The starting design is a nanobody that sits against a largely helical surface of its target, a SAM domain-containing protein from jawed vertebrates.

Target sequence: GTQSKETLRQNLLLWSVADVATYISAAGFPEQAVAFRTQEIDGKSLLLMQRSDVLTGLSIRLGPALKIYERHVKMLQRTHFLDEEDDL

Starting nanobody: QVQLVETGGGLVQPGGSLKLSCAASGSIDVLNLMGWYRQAPGKQRELVATMLAPVVIKSEDSVKGRFTISRDNAKNTVYLQMNSLKPEDTAVYYCNAEHIEDSGLDYWGQGTQVTVSS

Predicted starting complex, target first:
Amino acid sequence: GTQSKETLRQNLLLWSVADVATYISAAGFPEQAVAFRTQEIDGKSLLLMQRSDVLTGLSIRLGPALKIYERHVKMLQRTHFLDEEDDL
Amino acid sequence: QVQLVETGGGLVQPGGSLKLSCAASGSIDVLNLMGWYRQAPGKQRELVATMLAPVVIKSEDSVKGRFTISRDNAKNTVYLQMNSLKPEDTAVYYCNAEHIEDSGLDYWGQGTQVTVSS
């Protein structure tokens, strides 16, 4: 429930470069995770990335870049920036 | 529709180990938080550990260093390795899967009993 989502929200700010790369790799993009690691994308950086940073800033192929941005970066950013009430 | 099936509970002596498994049937992906909760008699259900894909999001302070959560995405299975078990760890352990965006997709297993006693 809400406890797990709130934990994720708080924890994203604490994700290391390794944590971000591990998530991207587990999401099906192990090759592209190398680029995230090389550019030292930690949780704070991930939450600040713009579309162009993912599509052109990491030197990764366009297809995977679009999928990573649309499904993962945007989703995690939305989860972090959505303020929510308690489970009421 | 997702079903969660827990295995691995049982009776163990203090200091012992158990490994819980939770196999998910149905659509589970890396956008699902998966984890373990426990409920001791007379207490509210509490979070033990949860993760998003292989990244551990939280592990309760009282179990840190003793319990390790892991996940095999190919098998849609989450595990809880419990070492150095104490009587206070006695509880029903529940597997949970929840999509990070869609709160209507919150699934629970039936629970597996873990009993730690001499």

Numbering is sequential along each chain, with no antibody scheme. In CDR1, binder Leu33 rests against target Ser4, Lys5 and Leu8, while CDR2 covers the target's Leu8, Trp15 and Tyr23. CDR3 reaches target Met75 and forms salt bridges from binder Glu98 to target Lys5 and from binder Glu101 to target Arg78.

All structures and outcomes here are computed, not measured. Each step edits the binder and is compared with the parent, meaning the best design so far.

## Step 1: L31N and E101L

After L31N and E101L, the binder is predicted to gain affinity over the starting design. In CDR1, Leu31 only grazes the target, whereas Asn31 hydrogen bonds to target Tyr23 and the backbone of Arg71. In CDR3, Leu101 gives up the salt bridge and lies against target Met75, Arg78 and Thr79. Either change could help, and both carry forward.

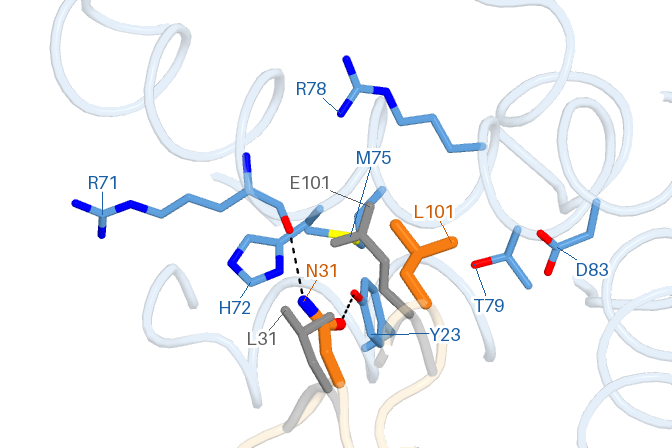
L31N and E101L near target Tyr23, Arg71, Met75 and Arg78, with old side chains gray, new ones orange and target residues blue. In every panel, a dashed line is a polar contact in that particular model; the text counts only contacts that most of the models share.

## Step 2: L101I and D102E

The L101I/D102E variant shows essentially unchanged predicted binding. Ile101 reaches the same target residues as leucine, suggesting that either shape fits. Binder Asp102 only brushes target Lys5, and Glu102 finds no lasting partner. The parent stays.

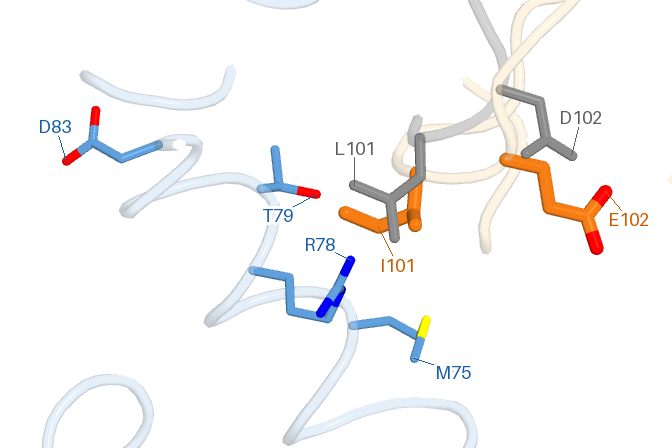
L101I and D102E with target Met75, Arg78 and Thr79.

## Step 3: I57R

Status of I57R: predicted affinity sharply diminished versus the parent. In CDR2, Ile57 nestles against target Thr7, Leu8 and Asn11, and its backbone hydrogen bonds to Asn11. With arginine, the complex cannot be modelled reliably. A long, charged side chain probably suits this partly greasy spot poorly. The edit is dropped.

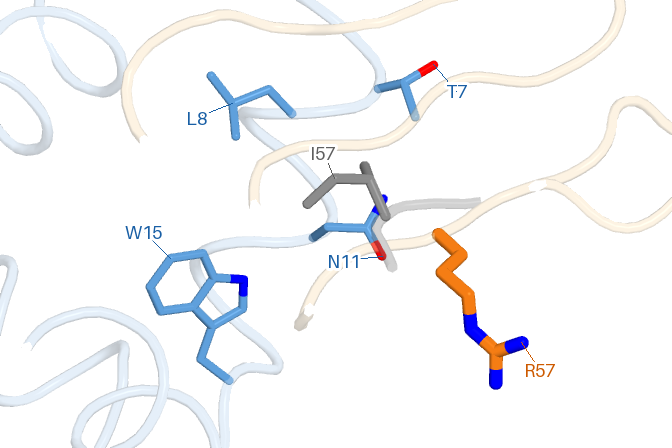
I57R with target Thr7, Leu8, Asn11 and Trp15.

## Step 4: P54F and K58T

It would seem that P54F and K58T leave predicted affinity higher. Binder Pro54 touches target Thr22 and Ala26, while Phe54 touches only Ala26. Thr58 does not hold Lys58's contact with target Thr7. These contacts don't explain the gain, and neither edit can be credited alone. Both join the parent.

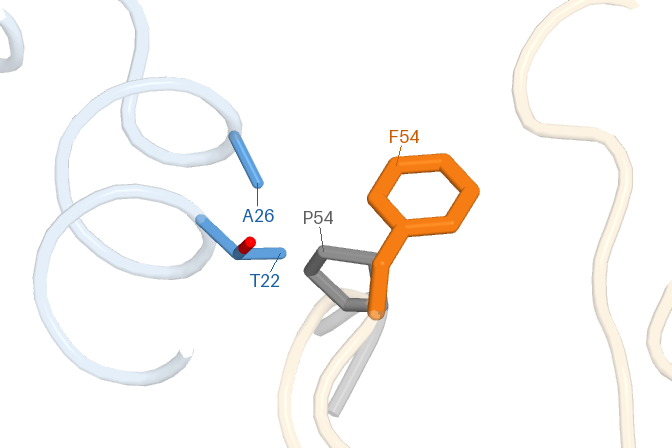
P54F with target Thr22 and Ala26.

## Step 5: N31S

The modelled interaction of the N31S variant loses a great deal of strength against the parent. Ser31 touches target Met75 but lacks the hydrogen bonds to Tyr23 and the Arg71 backbone. Serine is polar too, so asparagine's reach and its amide, which can both donate and accept, seem to be what matters. Asn31 stays.

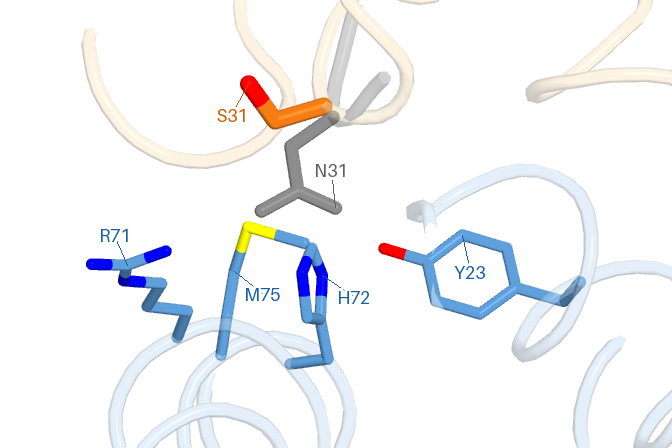
N31S with target Tyr23, Arg71, His72 and Met75.

## Step 6: L52I and V56R

After L52I and V56R, the binder is expected to roughly match the parent's affinity. Ile52 keeps leucine's hydrophobic contacts with target Leu8, Trp15 and Tyr23. Binder Val56 only skims target Asn11 and Arg56 settles on nothing, so the charge probably stays clear of the interface. Neither edit is kept.

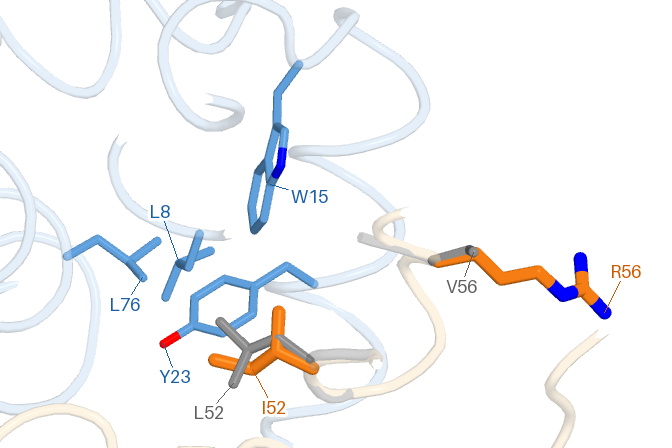
L52I and V56R with target Leu8, Trp15 and Tyr23.

## Step 7: L52Y and L101I

The L52Y/L101I variant shows much poorer predicted binding. Tyr52 adds a contact with target Leu76 and a hydrogen bond to Tyr23, but binder Leu33 loses target Lys5 and binder Val55 loses target Asp19. Ile101 keeps leucine's contacts and appeared harmless in step 2. That points to the tyrosine, whose bulk may displace its neighbors. The parent stands.

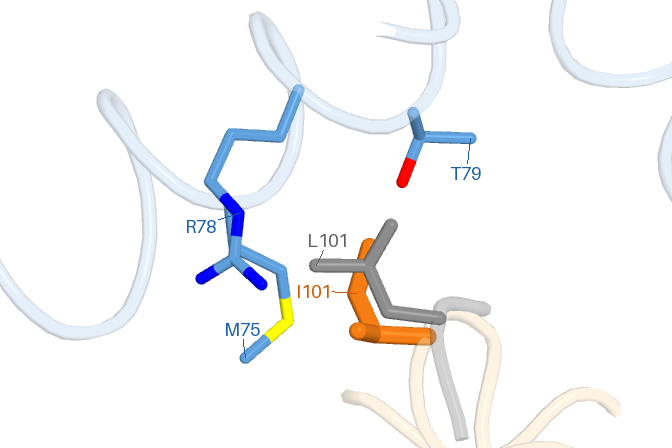
L101I with target Met75, Arg78 and Thr79.

## Step 8: L33Y and V55E

Status of L33Y with V55E: computed affinity greatly diminished. Tyr33 keeps target Leu8 but loses Ser4 and Lys5. Glu55 trades valine's packing against target Trp15, Asp19 and Thr22 for hydrogen bonds to Asn11 and Trp15, and the whole binder shifts. Crowding at binder position 33 or repulsion from target Asp19 could be responsible. Both edits are discarded.

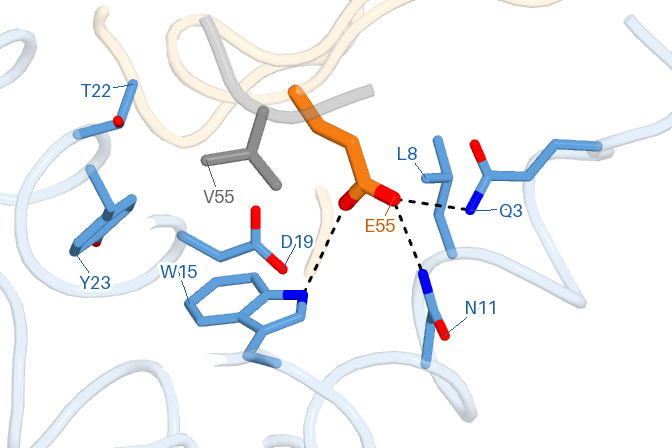
V55E with target Asn11, Trp15, Asp19 and Thr22.

## Step 9: F54I and I100L

It would seem that F54I and I100L leave predicted affinity lower. Ile54 touches target Thr22 instead of Ala26. Leu100 keeps target Leu8 and Met75 and adds a backbone hydrogen bond to Lys5, but binder Glu98, His99 and Leu101 each lose an interaction. CDR3 may be sitting less well, though the two edits can't be separated. The parent stays.

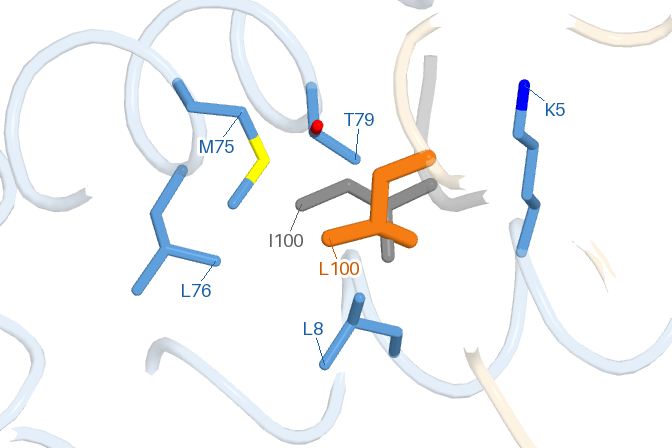
I100L with target Lys5, Leu8 and Met75.

## Step 10: I100N and L101Y

The interaction made by the I100N/L101Y variant is predicted to be far weaker than the parent's. Asn100 keeps target Leu8 but loses Met75, while Tyr101 keeps Met75 but loses Arg78 and Thr79. The salt bridge from binder Glu98 to target Lys5 also goes. A polar amide beside a bulky ring probably fits this nonpolar patch poorly. Neither is kept.

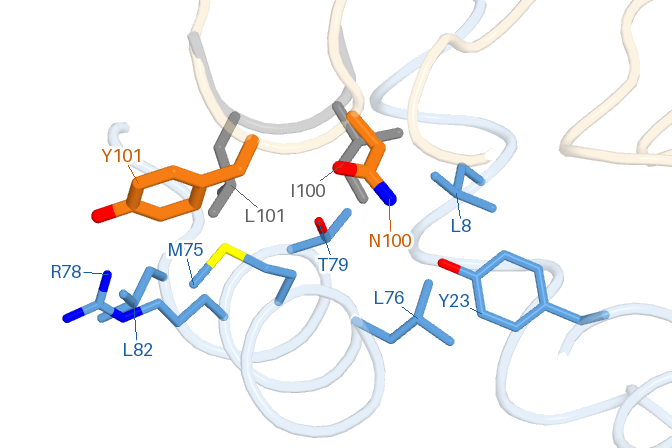
I100N and L101Y with target Leu8, Met75, Arg78 and Thr79.

## Step 11: F54L and I57R

After F54L and I57R, the binder is predicted to lose much of the parent's affinity. The parent's Phe54 meets target Ala26 and its Ile57 lies along target Thr7, Leu8, Asn11 and Trp15, but the variant has no dependable placement. Arg57 did this alone in step 3, so we learn little about Leu54. Both are dropped.

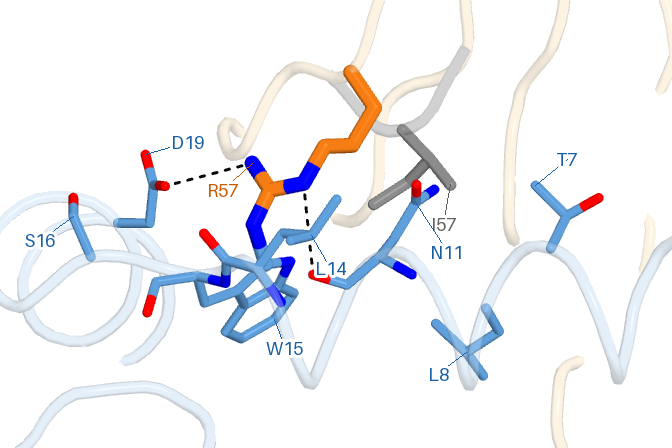
I57R with target Thr7, Leu8, Asn11 and Trp15.

## Step 12: E98V

The E98V variant shows better predicted binding. Glu98 has a salt bridge to target Lys5 and hydrogen bonds to Ser4 and the Gly1 backbone, whereas Val98 simply leans against Lys5. Meanwhile, framework Tyr37 gains contact with target Gln3 and a hydrogen bond to the Ser4 backbone. Perhaps the glutamate's bonds don't repay the cost of stripping water from its charge, or valine lets the framework settle closer. This becomes the parent.

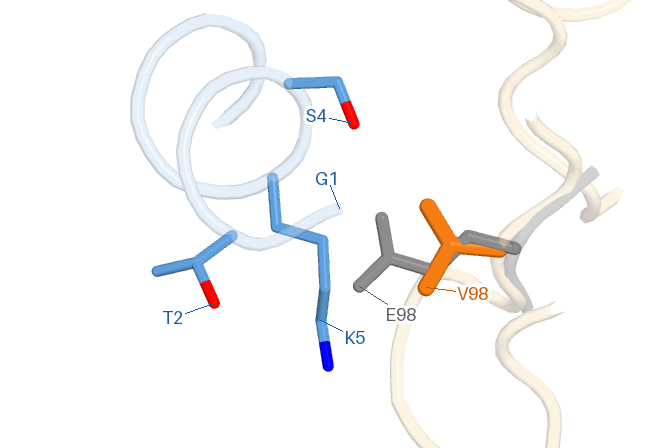
E98V with target Gly1, Ser4 and Lys5.

## Step 13: V30F and N96R

Status of V30F with N96R: predicted affinity heavily diminished. Phe30 keeps valine's contacts with target Tyr23, Ala26 and Ala27 and adds His72. Arg96 loses asparagine's hydrogen bond to the target's Gly1 backbone, and binder Leu33 comes away from target Lys5 and Leu8. Either larger side chain might be propping the interface open. The parent stays.

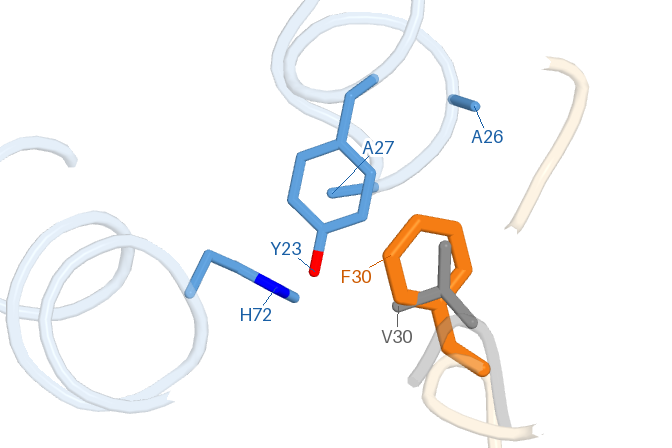
V30F with target Tyr23, Ala26, Ala27 and His72.

## Step 14: V98E and L101E

It would seem that V98E and L101E leave computed affinity lower. The restored glutamates recover their salt bridges to target Lys5 and Arg78, while position 101 loses target Thr79. As in step 12, pairing charges looks less rewarding here than nonpolar contact. Val98 and Leu101 remain.

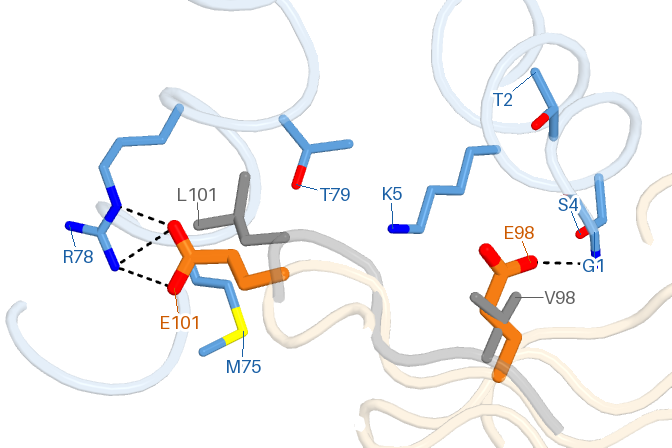
V98E and L101E with target Ser4, Lys5, Met75 and Arg78.

## Step 15: L33D and A53V

The modelled interaction of the L33D/A53V variant is much weaker than the parent's. The parent's Leu33 covers target Ser4, Lys5 and Leu8, and its Ala53 sits against target Tyr23, but the variant yields no trustworthy complex. Aspartate may put a charge against target Leu8, or valine may crowd Tyr23. Both are discarded.

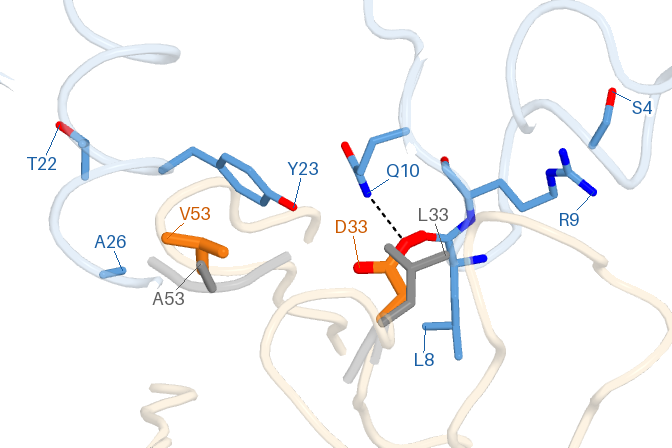
L33D and A53V with target Ser4, Leu8 and Tyr23.

## Step 16: V30I and N31E

After V30I and N31E, the binder is expected to show a large loss in affinity. Ile30 swaps target Ala26 for His72. Glu31 touches target His72 and Met75 but loses both of asparagine's hydrogen bonds, and a carboxylate cannot donate to a backbone carbonyl. Given step 5, position 31 is the likelier cause, though Ile30 may contribute. The parent stands.

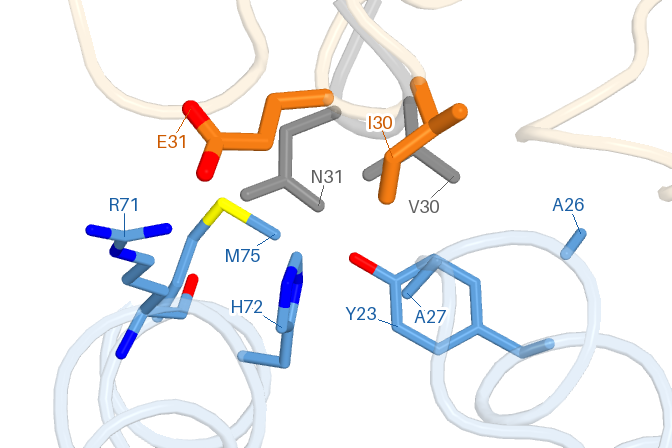
V30I and N31E with target Tyr23, Ala26, Arg71 and His72.

## Step 17: I57V

The I57V variant shows about the same predicted binding. Val57 no longer reaches target Trp15, but keeps Thr7, Leu8 and Asn11 along with the backbone hydrogen bond. Set beside the arginine results, this suggests that a compact hydrophobic side chain is enough. Ile57 stays.

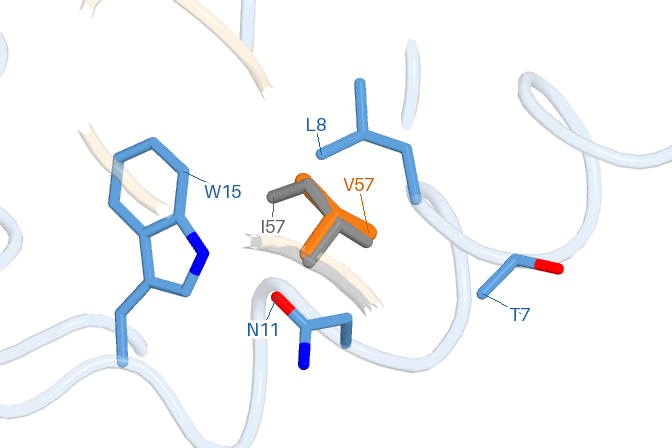
I57V with target Thr7, Leu8, Asn11 and Trp15.

## Step 18: L101E

Status of L101E: predicted affinity diminished versus the parent. Glu101 keeps target Met75 and forms the Arg78 salt bridge, but gives up leucine's packing against Arg78 and Thr79. Covering that nonpolar surface is probably worth more than a salt bridge competing with water. Tested alone, the reversal suggests that E101L contributed in step 1. Leu101 stays.

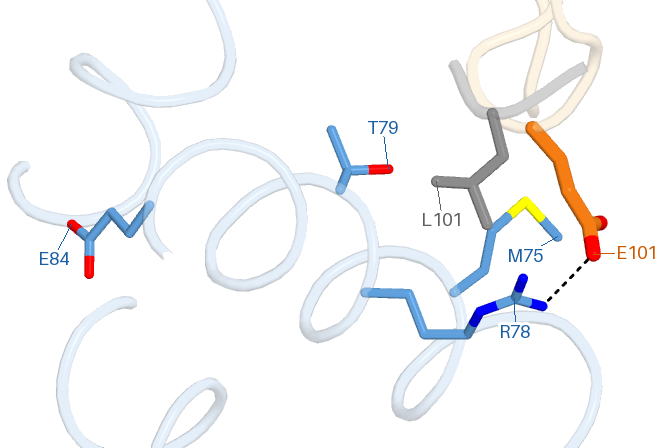
L101E with target Met75, Arg78 and Thr79.

## Step 19: A53P and F54I

It would seem that A53P and F54I leave predicted affinity far lower. The parent's Ala53 and Phe54 meet target Tyr23 and Ala26 respectively, while the variant cannot be placed with confidence. Ile54 still allowed a modelled complex in step 9, so suspicion falls on proline, which may distort CDR2. Neither edit is kept.

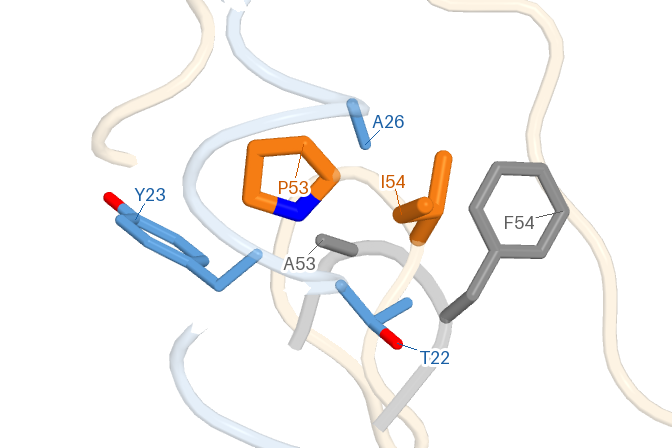
A53P and F54I with target Thr22, Tyr23 and Ala26.

## What this target wants from a binder

The best design comes from step 12 and carries L31N, P54F, K58T, E98V and E101L. Its interface is modelled with confidence, and it is predicted to bind far better than the start.

Final nanobody: QVQLVETGGGLVQPGGSLKLSCAASGSIDVNNLMGWYRQAPGKQRELVATMLAFVVITSEDSVKGRFTISRDNAKNTVYLQMNSLKPEDTAVYYCNAVHILDSGLDYWGQGTQVTVSS

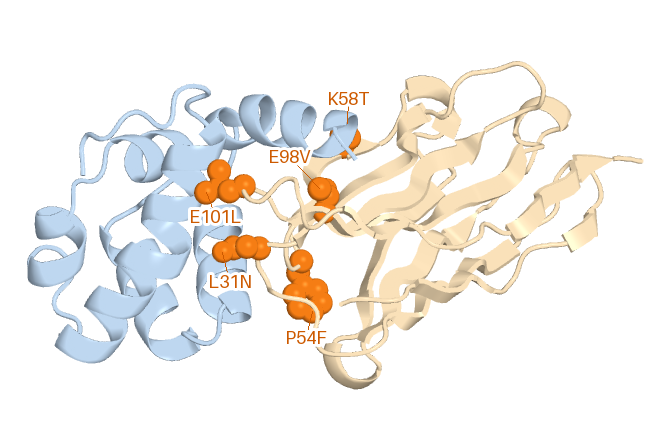
The whole final complex, with the target pale blue, the binder pale orange and side chains that differ from the start as orange spheres.

The predictions favor a mostly aliphatic binding surface with a precise polar anchor. That anchor is binder Asn31, bonded to target Tyr23 and the Arg71 backbone, and variants with serine or glutamate there fare far worse.

Around target Leu8, Trp15 and Tyr23, they favor leucine or isoleucine at binder position 52 and isoleucine or valine at 57. Binder Val30, Leu33, Ala53 and Val55 look worth keeping, although they were only changed alongside other edits. Phe54 and Thr58 earn their place as a pair. In CDR3, the preference is for Val98 against target Lys5, Ile100 across target Leu8 and Met75, and leucine or isoleucine at 101 along target Met75, Arg78 and Thr79. Framework Tyr37 and CDR3 Asn96 add hydrogen bonds at the target's N-terminus, while binder positions 56 and 102 appear peripheral.

The predictions argue against arginine at binder position 57 and glutamate at 98 or 101, even with a salt bridge on offer. More tentatively, they disfavor aromatic rings at 30, 33, 52 and 101, acids at 33 and 55, and proline at 53. On this surface, an extra hydrogen bond or charge pair seems to help only when the surrounding nonpolar fit is preserved.